Biochemist: A phenylalanine on a target helix sits at the heart of this site, ringed by side chains of a 94-residue minibinder. The target is a cytosine methyltransferase from Prevotellaceae.

Its sequence is MKKGDTAYGFQDASPCLYPILKAFAKENRRHLTPCESLLWNYLRRTRSCGYHFRRQHIIGDYIVDFACVEKKLVIEIAGAYHAEPRQAADDSLRSEWLEQRGYEVIRFSNKQVLQEIENVLREIDNRIKNK

The starting binder is MSKEVRRAALEAIEEYFEKHKDKPEYFDDLLRAALEFLRLSFRRNPEENPELVREAWDLINEAVRKVESGDPSLDERVKRLIERILRVLRRYLQ

The predicted pose of the binder on its target:
């Protein structure tokens, strides 16, 4: 059943979730991980190029690591835990939900960000330029 | 992430469950909230009680599979799984 199609919105009828998401997003923005901080240092400087990224941004019922809302691009930093089959299935459902709403989701590992930051930035630039 | 923010979030989830525990149509929303709580907490605190994180994860997925089956005979089992999930999450934050 699609969310928002009925009076019962199981997405929409979880009113305690949104305040929780707001509190977590605020706390996360104050305490970015080292990997998130590194990538954010580069992404925040793209405003002069017309790209406005936000960090720890709420979209629907999810907090995403980074989003450029105007280009509908979501960037996620995936830890080693994401390699487990259960986590991979959950990531697919999250991506599908975002993609149905026009967002493109790209993911990088912590290793990619820490050791291959130039390649990460190039991929991000390529995805944004093609939008 | 501070334990204060996480404890307040867990209390809100617990209150939501108490209000809706006899209304199976709300179980999916609650399980999604519990899952996001666990994901967000683990992402920021990967060394905290990883065995409890795994236990909660397994219980949430088991409950989700039962909800997704659409079989109302499983509603009482899902309710009991949610009770267990919340107890594990409370232990996780201790």
């Amino acid at each position: 059943m699609k969310k928002g199609d009925t009076a019962y919105g199981f997405q929409d009828a979880s009113p305690c979730l949104y305040p929780i998401l707001k509190a977590f997003a605020k706390e996360n923005r104050r305490h970015l991980t080292p990997c998130e901080s590194l990538l954010w240092n580069y992404l925040r400087r793209t405003r002069s190029c017309g790209y406005h990224f936000r960090r720890q941004h709420i979209i629907g019922d999810y907090i995403v690591d980074f989003a450029c809302v105007e280009k509908k691009l979501v960037i996620e930093i995936a830890g080693a835990y994401h390699a487990e089959p259960r986590q991979a299935a959950d990531d697919s459902l999250r991506s599908e939900w975002l993609e149905q709403r026009g967002y493109e989701v790209i993911r990088f590992s912590n290793k990619q960000v820490l050791q291959e930051i130039e390649n990460v930035l190039r991929e991000i630039d390529n995805r944004i330029k093609n939008k | 992430m501070s334990k204060e923010v996480r404890r307040a979030a867990l209390e809100a989830i617990e209150e939501y469950f108490e209000k809706h525990k006899d209304k199976p149509e709300y179980f999916d929303d609650l399980l999604r909230a519990a899952l996001e709580f666990l994901r967000l907490s683990f992402r920021r605190n990967p060394e905290e009680n990883p065995e409890l994180v795994r236990e909660a994860w397994d219980l949430i997925n088991e409950a989700v599979r039962k909800v997704e089956s659409g079989d109302p005979s499983l509603d009482e089992r899902v309710k009991r799984l949610i009770e267990r999930i919340l107890r594990v999450l409370r232990r996780y934050l201790q």

Structural biologist: That residue is target Phe24. All the structures and binding effects we discuss are computed predictions, not measurements.

Biochemist: Binder Arg44, in a loop, hydrogen-bonds to target Asn28 and His31 and forms a salt bridge with target Glu36. I need something at least as good as the start, our first reference. Does p.Arg44Phe clear that bar?

Structural biologist: No, it is predicted to fall far short. No reliable pose emerges, but a phenyl ring cannot supply those polar bonds.

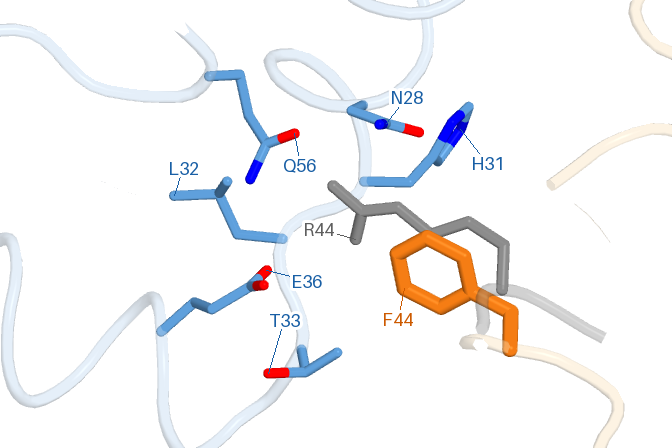
Binder p.Arg44Phe, old side chain gray and new orange, with target residues including Asn28, His31 and Glu36 in blue. Only one of the repeated predictions is pictured each time, with dashes for its possible hydrogen bonds; the discussion ignores those that don't recur across predictions.

Biochemist: Would a small polar residue there, p.Arg44Ser, compromise the hold?

Structural biologist: Yes, the predicted hold weakens. The pose is again uncertain, though serine presumably lacks the reach and charge needed.

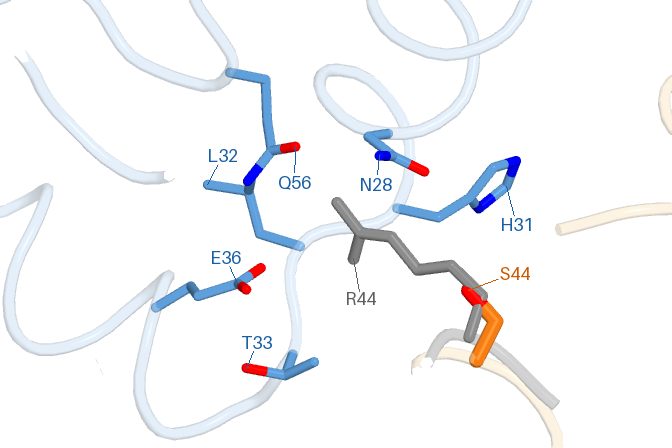
Binder p.Arg44Ser with target Asn28, His31 and Glu36.

Biochemist: Binder Arg32 in helix 2 pairs with target Asp61, and binder Asp58 in helix 3 with target Arg86. Does p.Arg32His with p.Asp58Tyr outperform the reference?

Structural biologist: No, it is predicted to underperform. Losing both salt bridges could explain that, but I have no trustworthy pose and cannot separate the substitutions.

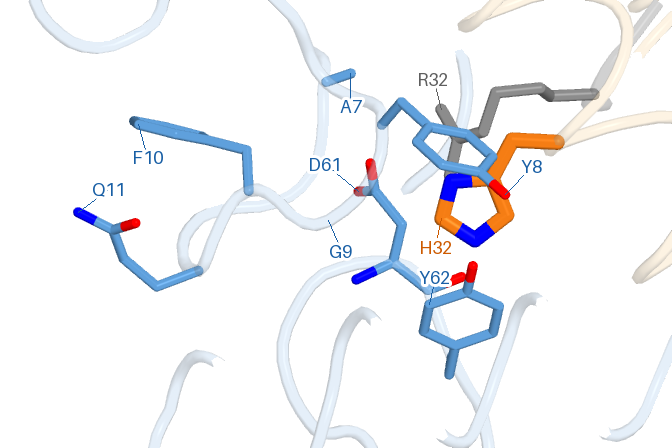
Binder p.Arg32His with target Asp61 and Tyr62.

Biochemist: Binder Ser2, near the N-terminus, grazes target Glu27, while Asp29 in helix 2 grazes target Gln11 and Ser14. How would p.Ser2Arg with p.Asp29Lys change the interaction?

Structural biologist: It would weaken, in the model. Neither new residue finds a firm partner, the pose shifts, and binder Arg32 and Arg43 lose salt bridges to target Asp61 and Asp65, which may be the cost.

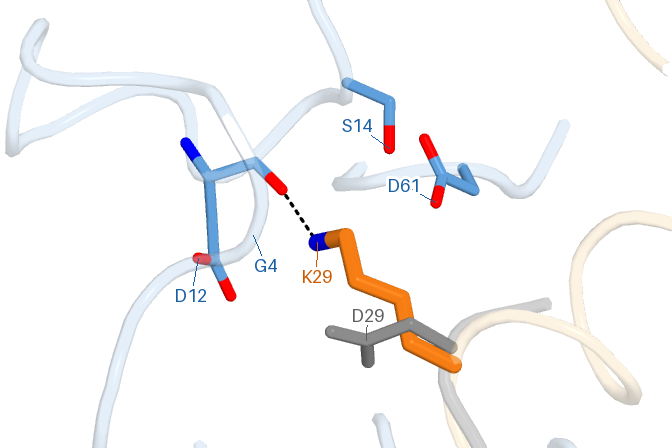
Binder p.Asp29Lys near target Ser14 and Asp61, with the old binder overlaid on the new pose.

Biochemist: Binder Leu40, in helix 2, rests against target Phe24 and Ile63. Is the binder worse after p.Leu40Tyr?

Structural biologist: No, it is predicted to bind better, and becomes the reference. In a shifted pose, tyrosine keeps both contacts, reaches target Leu21, and hydrogen-bonds to target Arg94 and the Ile63 backbone. A ring with a polar tip seems to suit this partly greasy, partly polar spot.

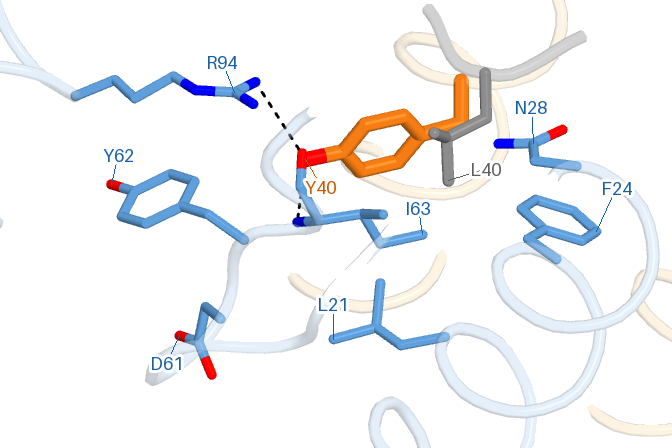
Binder p.Leu40Tyr with target Leu21, Phe24, Ile63 and Arg94.

Biochemist: Binder Asp28 in helix 2 has no steady partner, while Arg44 still holds target Asn28 and Glu36. Does p.Asp28Glu with p.Arg44Phe at least match the new reference?

Structural biologist: No, the prediction puts it far below. Binder Glu28 only brushes target Met1, and Phe44 lies against target His31 as the pose moves. I suspect the lost arginine, since that substitution also fares badly alone.

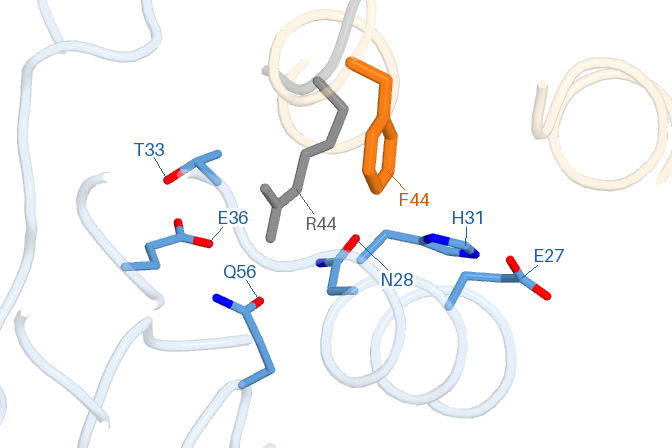
Binder p.Arg44Phe with target Glu27, Asn28, His31 and Glu36.

Biochemist: Binder Met1 and Val5, at the start of the chain and in helix 1, both touch target Phe24 and Glu27. Would p.Met1Ile with p.Val5His loosen the hold?

Structural biologist: Yes, it is expected to. Binder Ile1 makes no lasting contact, and His5 settles against target Ala23, Lys26 and Glu27 in a shifted pose. Both leave Phe24, so either could be responsible.

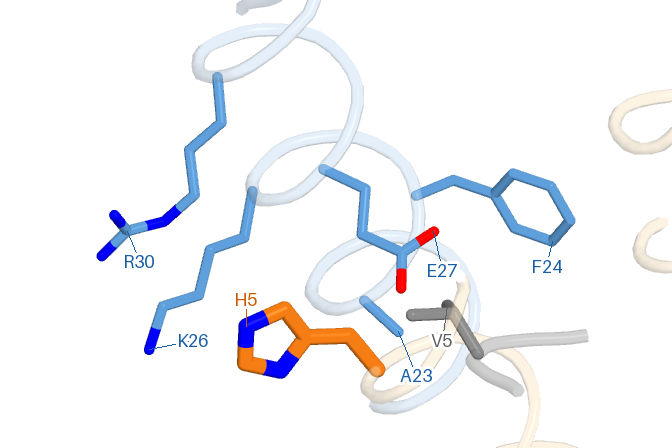
Binder p.Val5His with target Ala23, Phe24, Lys26 and Glu27.

Biochemist: Binder Phe37 in helix 2 also meets target Phe24, whereas Lys79 in helix 4 has no stable target contact. Does p.Phe37Ala with p.Lys79Arg beat the reference?

Structural biologist: No, its computed binding is far worse. Arg79 stays unengaged. Ala37 still touches Phe24, but a methyl group probably covers much less of it than a ring does.

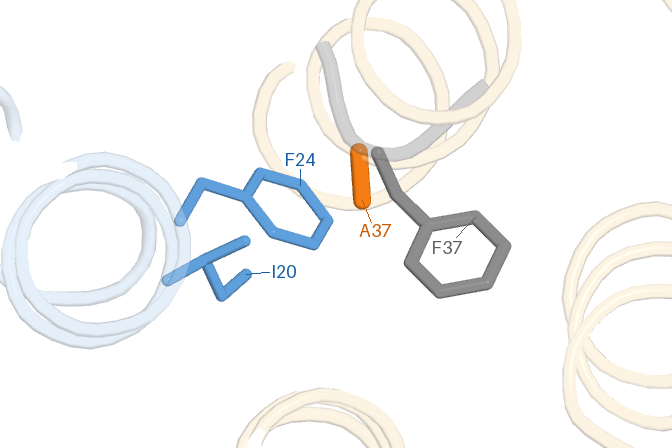
Binder p.Phe37Ala with target Ile20 and Phe24.

Biochemist: How would p.Val5Leu with p.Phe37Leu, keeping both those neighbours of target Phe24 hydrophobic, change the interaction?

Structural biologist: The model has it weakening greatly. Both leucines touch Phe24, but the pose shifts and binder Ser2 loses its hydrogen bonds to target Glu27. Shape may matter here as well as greasiness.

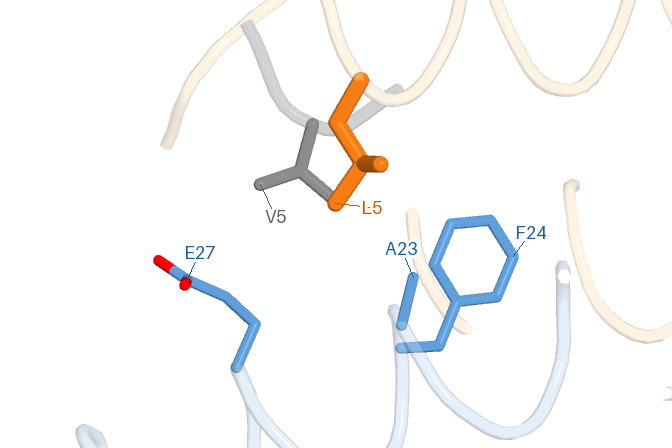
Binder p.Val5Leu with target Ala23, Phe24 and Glu27.

Biochemist: Binder Asp58 has that salt bridge to target Arg86. Is binding worse after p.Asp58Trp?

Structural biologist: Yes, far worse by prediction. Tryptophan lies against Arg86 but cannot balance its charge, which suggests the ion pair is what counts.

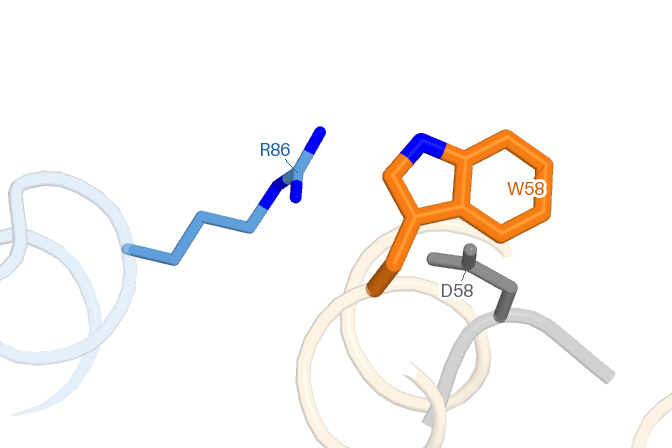
Binder p.Asp58Trp with target Arg86.

Biochemist: Binder Glu68, in helix 3, has no regular target partner. Is the p.Glu68Tyr candidate at least as good as the reference?

Structural biologist: No, it is predicted to fall far short. Tyrosine reaches target Leu93, but binder Arg43 loses its bonds to target Asp65, Ile77 and Tyr81. The new contacts may not repay that rearrangement.

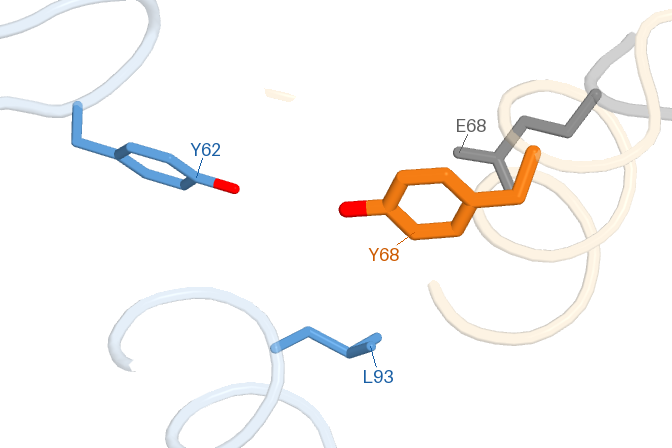
Binder p.Glu68Tyr near target Tyr62 and Leu93, with the old binder overlaid on the new pose.

Biochemist: In the reference, binder Ser2 hydrogen-bonds to target Glu27, and binder Asp29 sits against target Ser14. Would p.Ser2Arg with p.Asp29Glu compromise the hold?

Structural biologist: Unlikely; the modelled hold tightens, and this candidate becomes the reference. Arg2 forms a salt bridge with Glu27, while Glu29 hydrogen-bonds to target Ser14 and the Cys16 backbone. Either could contribute.

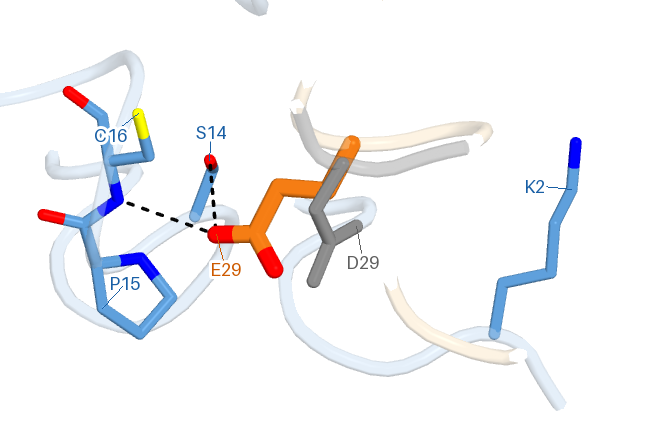
Binder p.Asp29Glu with target Ser14, Pro15 and Cys16.

Biochemist: Does p.Glu29Asp, shortening that partner of target Ser14 and Cys16 while keeping binder Arg2, outperform the reference?

Structural biologist: No, it is predicted to underperform badly. Aspartate only skims Ser14 and makes neither hydrogen bond. This isolates position 29, where glutamate's extra methylene apparently provides the necessary reach.

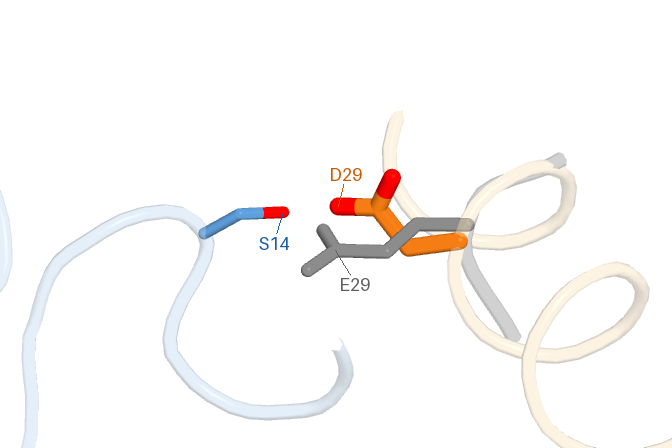
Binder p.Glu29Asp near target Ser14, with the old binder overlaid on the new pose.

Biochemist: How would p.Phe37Leu alone, replacing the ring against target Phe24, change things?

Structural biologist: Predicted binding would weaken sharply. Leucine still touches Phe24, but binder Glu29 loses its hydrogen bond to target Ser14. Together with the alanine candidate, this suggests the position needs the ring's size and flat face.

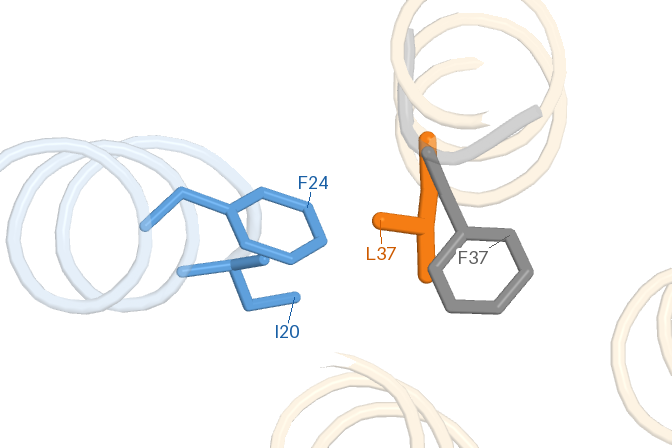
Binder p.Phe37Leu with target Ile20 and Phe24.

Biochemist: Binder Arg43, in the loop, pairs with target Asp65 and Glu76 and hydrogen-bonds to Ile77 and Tyr81. Binder Met1 touches target Phe24 and Glu27. Is the binder worse after p.Met1Gln with p.Arg43His?

Structural biologist: Yes, much worse in the model. Both new side chains make only glancing contacts. Histidine, short and mostly neutral, probably suits the acidic patch poorly, though losing methionine's packing may also matter.

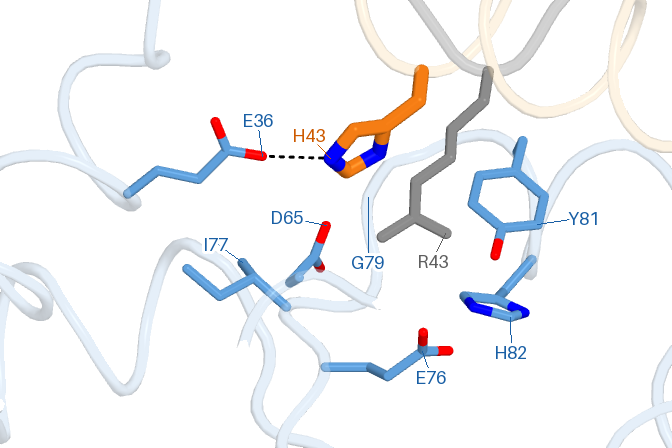
Binder p.Arg43His with target Asp65, Glu76, Ile77 and Tyr81.

Biochemist: Binder Pro50, in helix 3, makes no consistent target contact. Does p.Pro50Leu measure up to the reference?

Structural biologist: No, its predicted binding is far poorer. Leucine makes no steady contact either, and the mixed changes elsewhere offer no clear explanation. Proline may help shape the start of the helix.

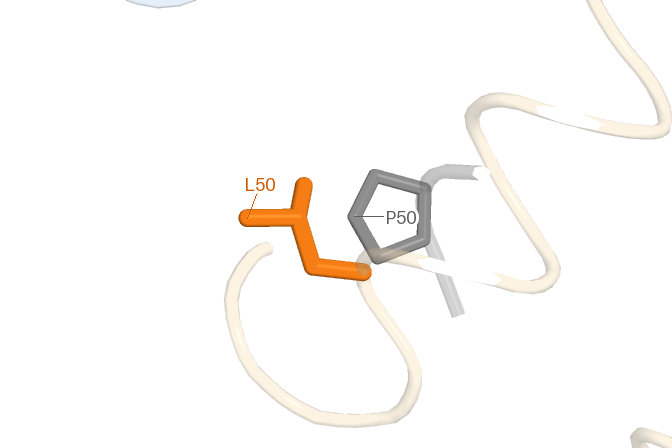
Binder p.Pro50Leu, with no target residue close enough to draw.

Biochemist: The binder's own Glu36, in helix 2, lies against target Leu17 and Tyr62. Would p.Glu36Ala compromise the hold?

Structural biologist: Unlikely; the predicted hold tightens greatly, making this the reference. Alanine only brushes target Leu17, Leu21 and Phe24, while binder Arg39 now rests on Tyr62. The likely benefit is removing a charge from hydrophobic surroundings, where shedding its water is costly.

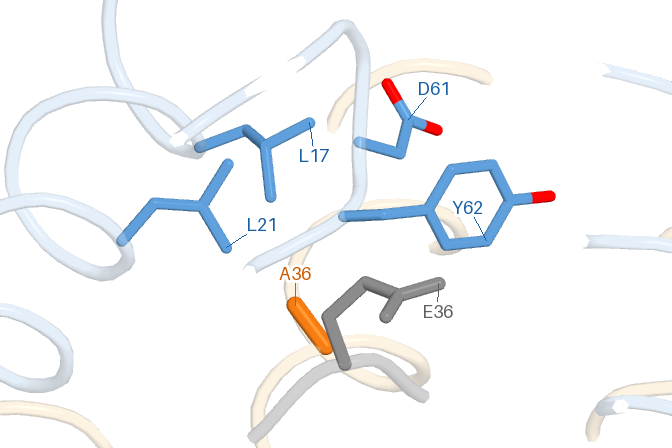
Binder p.Glu36Ala with target Leu17, Leu21, Asp61 and Tyr62.

Biochemist: Binder Arg32 touches target Leu17 and pairs with Asp61, and binder Arg44 engages target Asn28, His31, Thr33 and Glu36. Does p.Arg32Asn with p.Arg44Glu outperform the reference?

Structural biologist: No, it is expected to bind worse. Asn32 scarcely reaches the old partners, and Glu44 just grazes His31. Both salt bridges vanish, and either loss could be responsible.

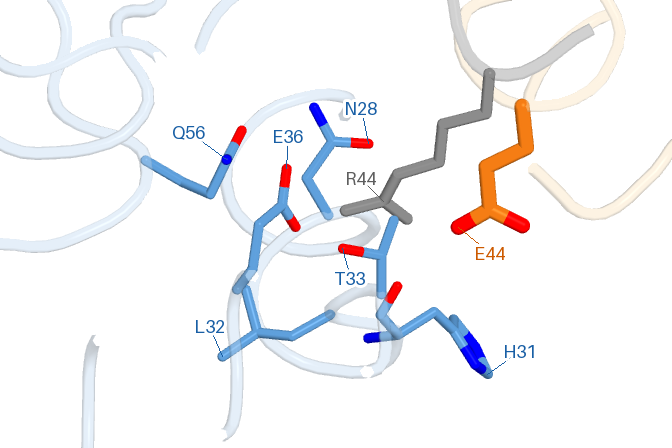
Binder p.Arg44Glu with target Asn28, His31, Thr33 and Glu36.

Biochemist: Which candidate is best overall?

Structural biologist: The one carrying p.Ser2Arg, p.Asp29Glu, p.Glu36Ala and p.Leu40Tyr. It is predicted to bind far better than the start, with a confidently modelled interface.

Its sequence is MRKEVRRAALEAIEEYFEKHKDKPEYFDELLRAALAFLRYSFRRNPEENPELVREAWDLINEAVRKVESGDPSLDERVKRLIERILRVLRRYLQ

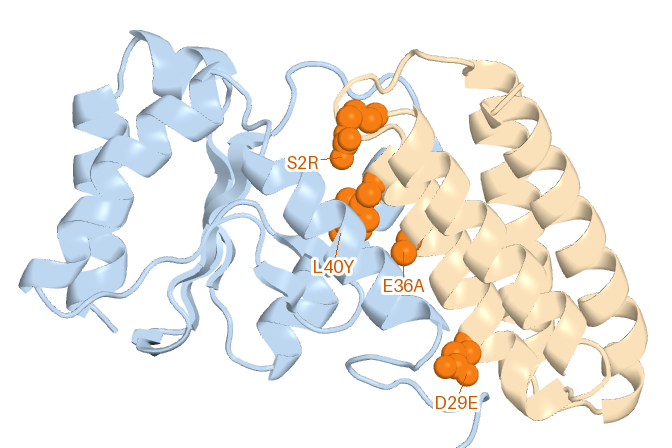
The final complex, target pale blue and binder pale orange, with side chains that differ from the start as orange spheres.

Biochemist: So what does this target want from a binder?

Structural biologist: The predictions favor a closely fitted hydrophobic centre around target Phe24, with binder Phe37 against it, Tyr40 extending to the target's Ile63 backbone, and a small, uncharged residue at binder position 36. Around that they favor polar side chains with the right reach and charge: binder Glu29 for target Ser14 and Cys16, binder Arg44 for target Glu36, and binder Asp58 for target Arg86.

Binder Met1, Arg2, Val5, Arg32 and Arg43 also look worth keeping, though the evidence comes only from paired substitutions. The predictions argue against trading salt bridges for aromatic bulk, shrinking binder residues 29 or 37, or assuming that positions without target contacts, such as binder Pro50 and Glu68, are free to change.